Client: The target is a winged helix-turn-helix DNA-binding protein from Halobacteria, possibly a single domain of it.

Target sequence: MRESLRTTLEELPPSAKLVYKTLEYEGSLTQGQIASQSLLPSRTVRYALSTLQDEGVVDEELYIQDARKRLYSLSTDEEPGQFETTASA

Starting minibinder: MSRSERLVTEAIEEIKRAVAELGDEELEKFVEEAEKDVLEVVRNGDYRGLIKQAAIFIRRFEGIDEKIVNFFVNFFFFKLDEELEASQ

Folding the sequences together gives this model.
Amino acid sequence: MRESLRTTLEELPPSAKLVYKTLEYEGSLTQGQIASQSLLPSRTVRYALSTLQDEGVVDEELYIQDARKRLYSLSTDEEPGQFETTASA
Amino acid sequence: MSRSERLVTEAIEEIKRAVAELGDEELEKFVEEAEKDVLEVVRNGDYRGLIKQAAIFIRRFEGIDEKIVNFFVNFFFFKLDEELEASQ
């Protein structure tokens, strides 16, 4: 785990840390699946996901099987073009 | 006792000490009973069980002491993994 990511995670509320680890172990999940797997209340999961999204640690996308839902996953540290370059300057 | 079980036992003792300073006998009993469950899930490599134990701690300490819960979550999900990897 990178030092900057660990520092960010350590400062999060405990529930956000737990949601992060749930996604790390399970992979991509809907909000309802996160609540089921983590045993956290649904409103707590919503706030945790919002916090994680604000920090750029979690991404969301449409859940293909039911577009009324969102699928959440951990963000990768790799951005398009990141692995060969730093800044163009 | 495995290295992971020793590390967990030491961490739980720190939690018990912090809870004792709160002077809440029901919290003390909760932690003593939870120690068995936490050791079992760690011993079995039961990551889902560990997530559930963390949720129980989060809810039990809500509104009481966030530092104890932070220590639990940081230790079991970040520090313990790091310590076990370092022994590799």

Consultant: Every structure and every conclusion about binding here is a computed prediction, not a measurement.

Client: The first round makes R48L and F77W in the binder. R48 forms a salt bridge with target E26 and a hydrogen bond to Q37, while F77 lies against target L18 and K21. What happens?

Consultant: The modelled interface deteriorates. L48 rests on target Y25 but cannot make arginine's polar bonds. W77 still touches K21, but loses L18 and a backbone hydrogen bond to K21. Either loss could be responsible.

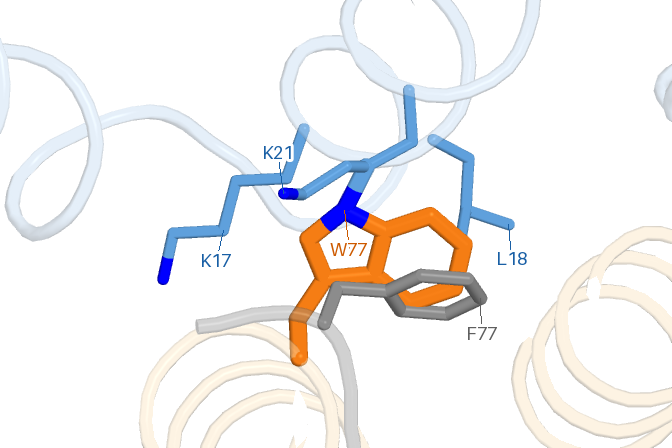
Binder F77W beside target K17, L18 and K21, with the old side chain gray, the new one orange and the target's residues blue. The close-ups each come from a single predicted structure, whose polar contacts are dashed; the text goes by what most predictions agree on, which may be fewer bonds.

Client: What about Y47L with E66I? Y47 touches target Y25, and E66 touches target P14.

Consultant: This version is predicted to bind more weakly. Both new side chains keep their partners, and binder I51 and D81 gain contact with Y25. However, binder A55 leaves target L39 and binder N70 leaves P14, which may outweigh the gains.

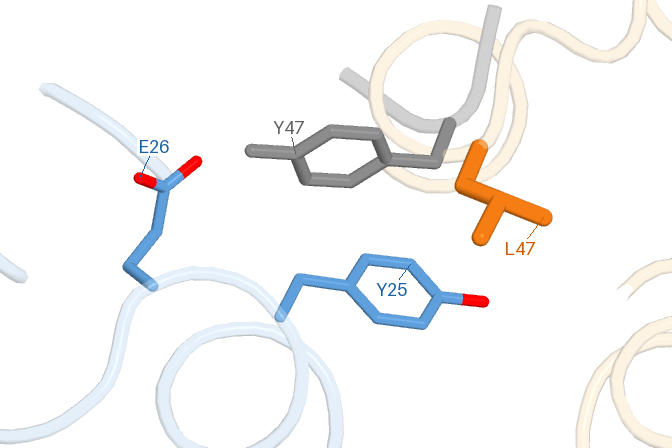
Binder Y47L near target Y25 and E26.

Client: Next come I58L and V69L. I58 sits against target P14, L18 and L40, and V69 also meets P14.

Consultant: Computed binding goes down sharply, and the binder has no reliable placement on the target. Both substitutions keep a hydrophobic side chain but move its branch point, so this patch may be sensitive to shape.

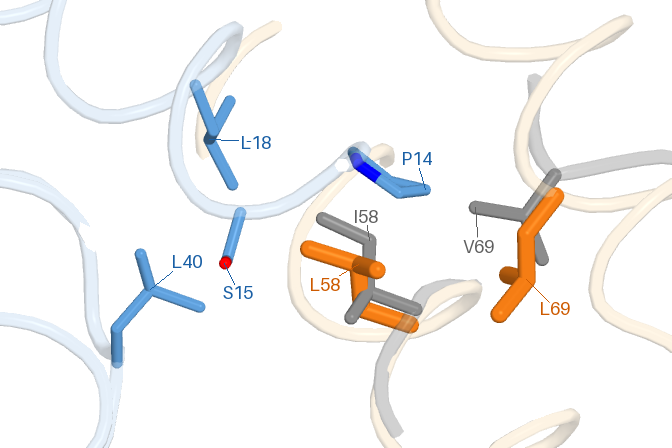
Binder I58L and V69L with target P14, S15, L18 and L40.

Client: And V69P alone, replacing that same valine beside target P14?

Consultant: The modelled interface improves greatly, making this the best design so far. The contacts don't explain it: P69 only grazes P14, and binder D81 loses its salt bridge to target K21. Proline restricts the backbone, so it may favorably shape the early part of the binder's helix 4.

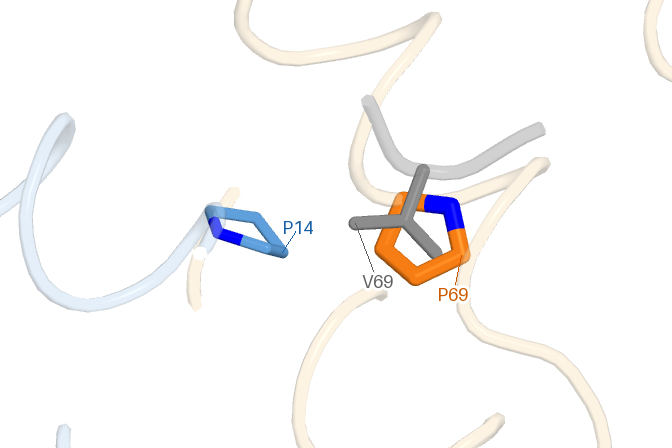
Binder V69P next to target P14.

Client: With P69 carried forward, what do T9V and F76Y do? Neither T9, in binder helix 1, nor F76, in helix 4, consistently touches the target.

Consultant: The result is expected to be a weaker binder. Neither new residue makes a lasting target contact, and the binder's D81 regains its salt bridge to target K21, so the contacts offer no explanation.

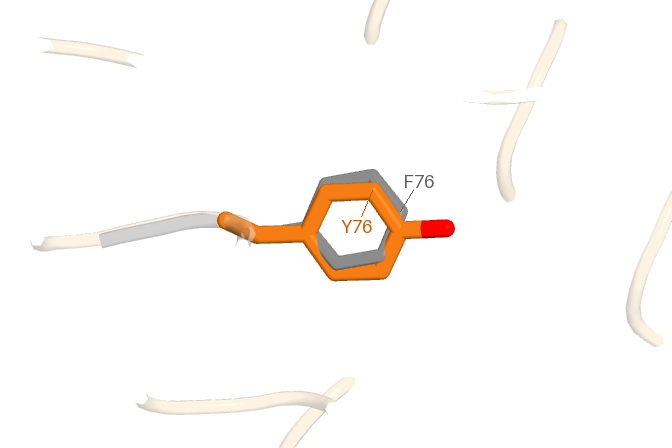
Binder F76Y, with no target residue close enough to draw.

Client: Suppose F76Y comes by itself, again at a position without a stable target contact?

Consultant: Computed binding goes down again, so this substitution is unfavorable even without T9V. Y76 still has no regular partner on the target. Its added hydroxyl might disturb the binder's own packing, though that is a guess.

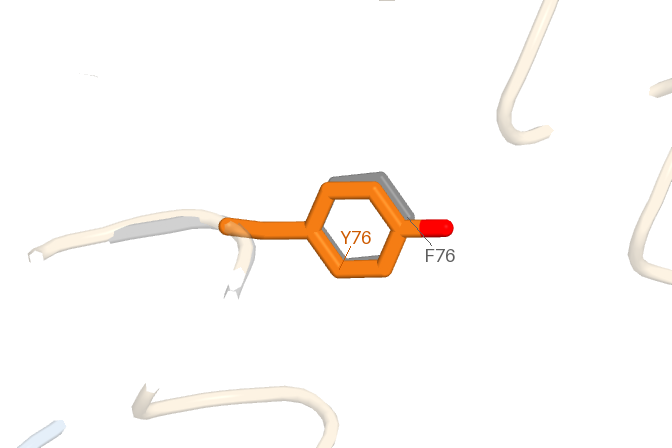
Binder F76Y on its own, with no target residue within drawing range.

Client: How about R48H and P69M? In the best design so far, R48 engages target Y25, E26 and Q37, and P69 brushes target P14.

Consultant: The pair is predicted to destabilize the complex severely. H48 keeps Y25, but its salt bridge to E26 becomes a hydrogen bond and Q37 is lost. M69 rests against P14. Despite some gains elsewhere, binder A55 and I58 leave target L40, and binder I51 leaves S38. Losing arginine's charge and reach, proline's rigidity, or both may shift the binder.

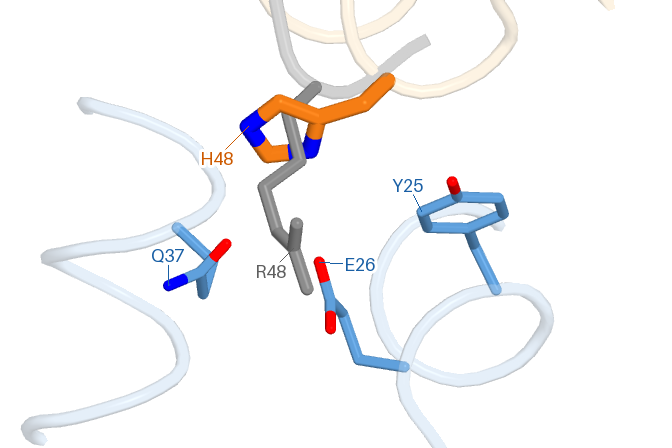
Binder R48H with target Y25, E26 and Q37.

Client: Now take K52L and I58E. K52 lies along target L39, and I58 covers target P14, L18 and L40.

Consultant: A much weaker binder is expected, with no dependable bound arrangement. Putting a charged glutamate against three nonpolar residues is a plausible cause, since burying an unpaired charge is costly, but K52L may contribute too.

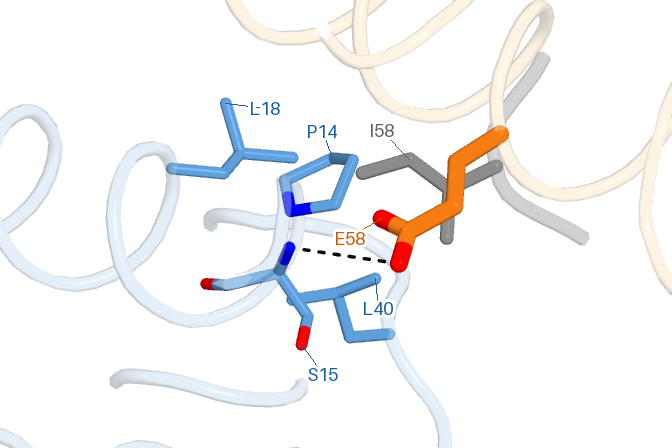
Binder I58E facing target P14, S15, L18 and L40.

Client: What follows from Y47I and A55G? Y47 contacts target Y25, and A55 contacts target L39 and L40.

Consultant: The design is predicted to bind more tightly and becomes the best design so far. I47 keeps Y25, G55 only skims target L18, S38 and L40, and binder I56 now reaches L39. Removing alanine's methyl group may let helix 3 settle differently against the target, although neither substitution is tested alone.

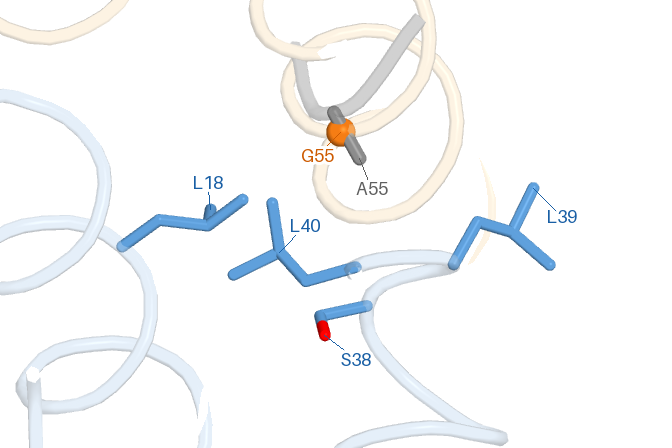
Binder A55G among target L18, S38, L39 and L40.

Client: Keeping those, the next round makes K52Q and F78L. K52 touches target L39, while F78 spans target M1, L9, K17 and K21.

Consultant: The modelled interface deteriorates. Q52 retains L39, and binder I51 gains target Y25. L78 gives up phenylalanine's partners for contact with target E10 and a backbone hydrogen bond to target R6. Leucine may be too small to cover this broad surface, though the lost charge at 52 could also matter.

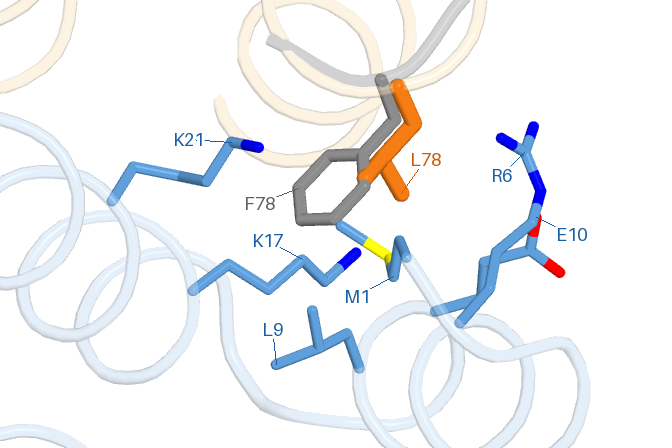
Binder F78L with target M1, R6, L9, E10, K17 and K21.

Client: And V73L with F77L? V73 touches target K17. F77 meets target L18 and K21, with a backbone hydrogen bond to the latter.

Consultant: Computed binding goes up, and this is now the best design so far. L73 reaches target P14, K17 and L18, while L77 lies against K17 and K21. Binder I51 adds target K21 and Y25, and binder K52 bonds to the backbone of target S36, although binder F78 leaves both lysines. The substitutions may be complementary, with the longer residue at 73 taking over L18 as 77 shrinks.

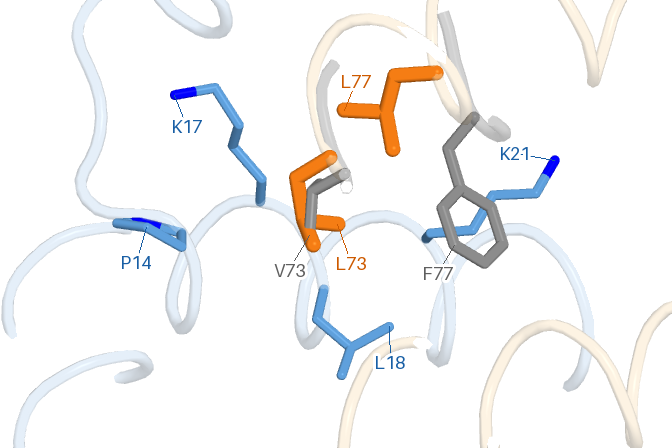
Binder V73L and F77L against target P14, K17, L18 and K21.

Client: From that design, what about P69W and L73I? P69 now rests on target P14, and L73 on target P14, K17 and L18.

Consultant: They are predicted to destabilize the complex substantially. W69 still touches P14, but I73 misses L18. Binder I51 and F76 lose target K21, and binder F78 loses target M1. A bulky ring replacing proline, together with different branching at 73, may unseat helix 4.

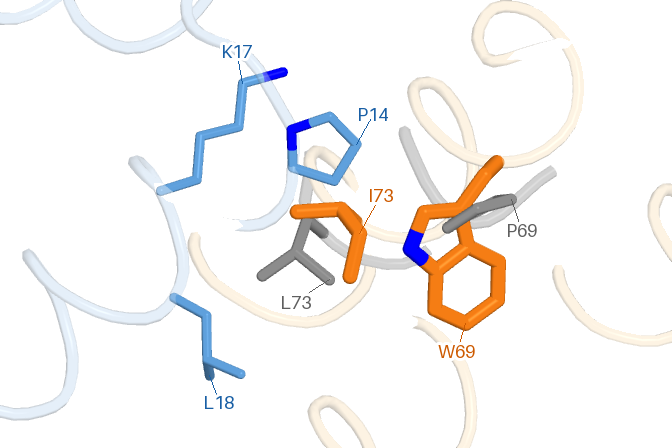
Binder P69W and L73I near target P14, K17 and L18.

Client: Then consider I56L and P69V. I56 touches target L39, and P69 touches target P14.

Consultant: Computed binding falls steeply. Both replacements keep their partners, and binder L77 and F78 gain contacts, but binder L73 loses target L18, while binder I51 and F76 lose target K21. This reverses the favorable V69P, so I suspect the missing proline, without being able to exclude I56L.

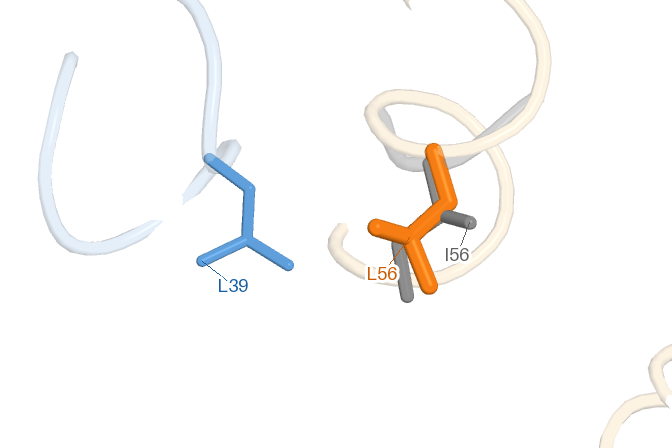
Binder I56L beside target L39.

Client: What does E82P do? E82, late in binder helix 4, has no persistent target contact at this stage.

Consultant: Predicted binding is essentially unchanged, and the best design so far keeps E82. P82 makes no lasting contact either. Proline often disrupts helices, but this position may be peripheral enough to tolerate it.

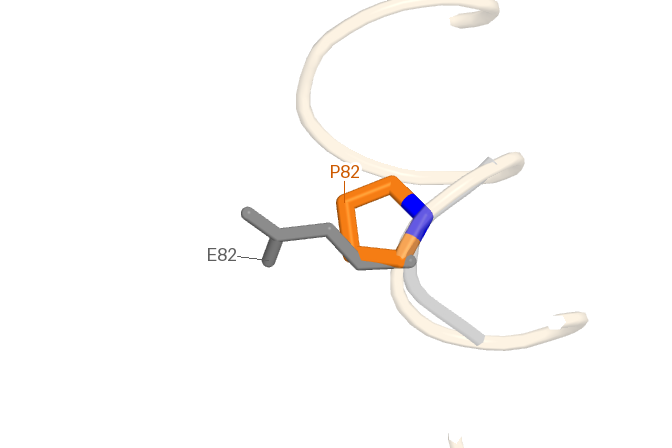
Binder E82P, with no target residue near enough to show.

Client: How do I56V and F78Q fare? I56 meets target L39, and F78 now covers target M1, R6, L9 and E10.

Consultant: This version is expected to be a weaker binder. The shorter V56 hardly reaches L39. Q78 forms a hydrogen bond to E10 but leaves the other three residues, and binder E66 loses target P14. The new bond probably cannot make up for the nonpolar contact lost across both positions.

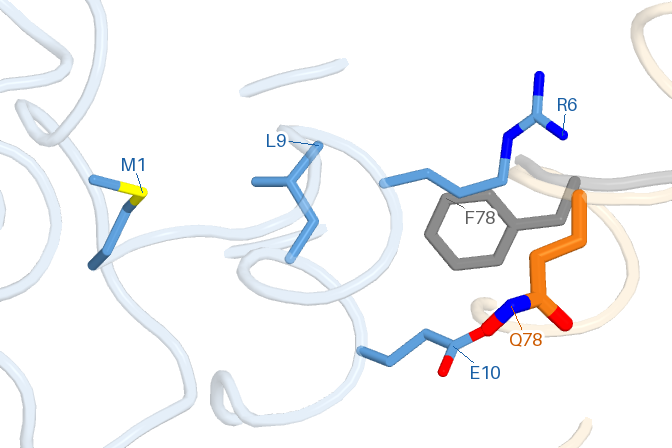
Binder F78Q with target M1, R6, L9 and E10.

Client: What if L73I is the only substitution? L73 contacts target P14, K17 and L18.

Consultant: It is predicted to bind more weakly. I73 again keeps P14 and K17 but misses L18. Some neighbors gain contacts, while binder I51, P69 and N74 lose target K21, P14 and K17, respectively. Isoleucine branches close to the backbone, like the original valine, so leucine's shape appears better suited to reaching L18. The decline is smaller than with P69W included, suggesting that tryptophan carries its own cost.

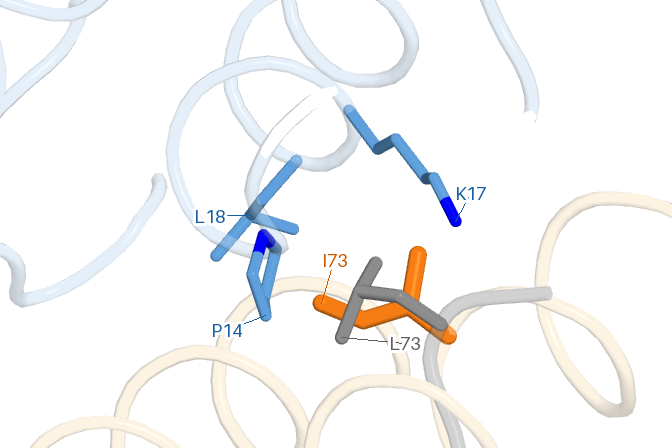
Binder L73I with target P14, K17 and L18.

Client: And I51F with N70R? I51 lies against target L18, K21, Y25 and S38, and N70 forms a hydrogen bond to target K17.

Consultant: The modelled interface deteriorates. F51 trades S38 for target T22, and R70 places a positive charge beside K17 in place of the hydrogen bond. Binder K52 loses its bonds to the backbone of target S36 and Q37, and binder E66 leaves target P14. Charge repulsion and the larger ring are both plausible causes.

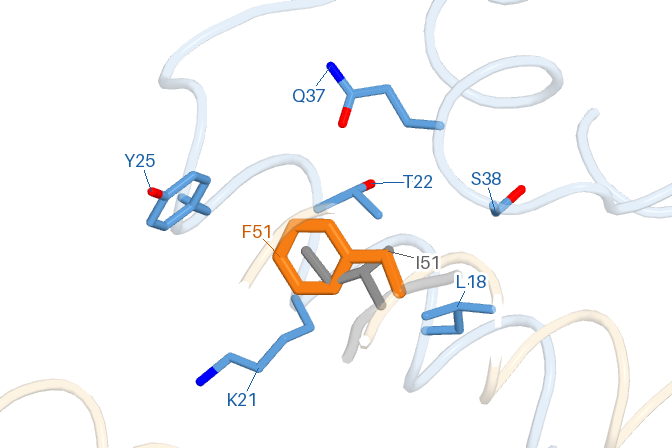
Binder I51F among target L18, K21, T22, Y25, Q37 and S38.

Client: Which design comes out best overall?

Consultant: The one carrying Y47I, A55G, V69P, V73L and F77L. It is predicted to bind far more tightly than the starting design, and its interface is modelled with confidence.

Its sequence is: MSRSERLVTEAIEEIKRAVAELGDEELEKFVEEAEKDVLEVVRNGDIRGLIKQAGIFIRRFEGIDEKIPNFFLNFFLFKLDEELEASQ

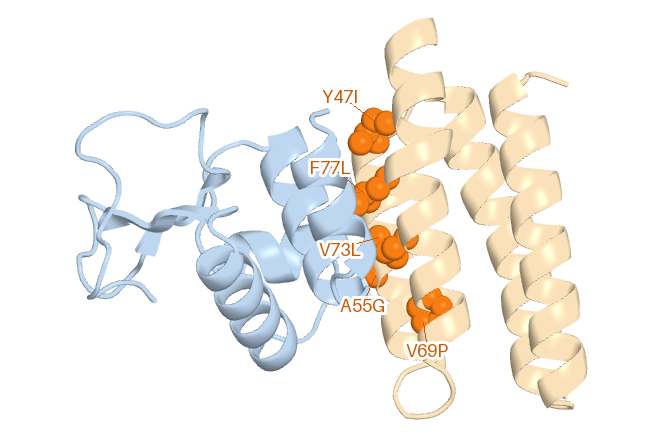
The final complex, with the target pale blue, the binder pale orange and side chains that differ from the start as orange spheres.

Client: So what does this target want from a binder?

Consultant: The predictions favor well-fitted nonpolar side chains on binder helices 3 and 4. Binder I51, A54, I58 and L73 surround target L18, and I58, P69 and L73 meet target P14. Proline at 69 and leucine at 73 have the clearest support from single substitutions. Binder I47 covers target Y25, I56 beside the small G55 reaches target L39, L77 lies along target K17 and K21, and aromatic F78 spans target M1, R6, L9 and E10.

Around these, the preferred model has polar partners: binder R48 and D81 form salt bridges with target E26 and K21, binder N70 and N74 bond to target K17, and binder K52 and R59 bond to the target backbone at S36, Q37 and L39.

The predictions argue against isoleucine at 73 and tyrosine at 76. With less certainty, because the substitutions come in pairs, they also disfavor replacing binder R48, I58 or F78, putting large residues at 51, 69 or 77, burying a charge at 58, and placing a positive charge beside target K17.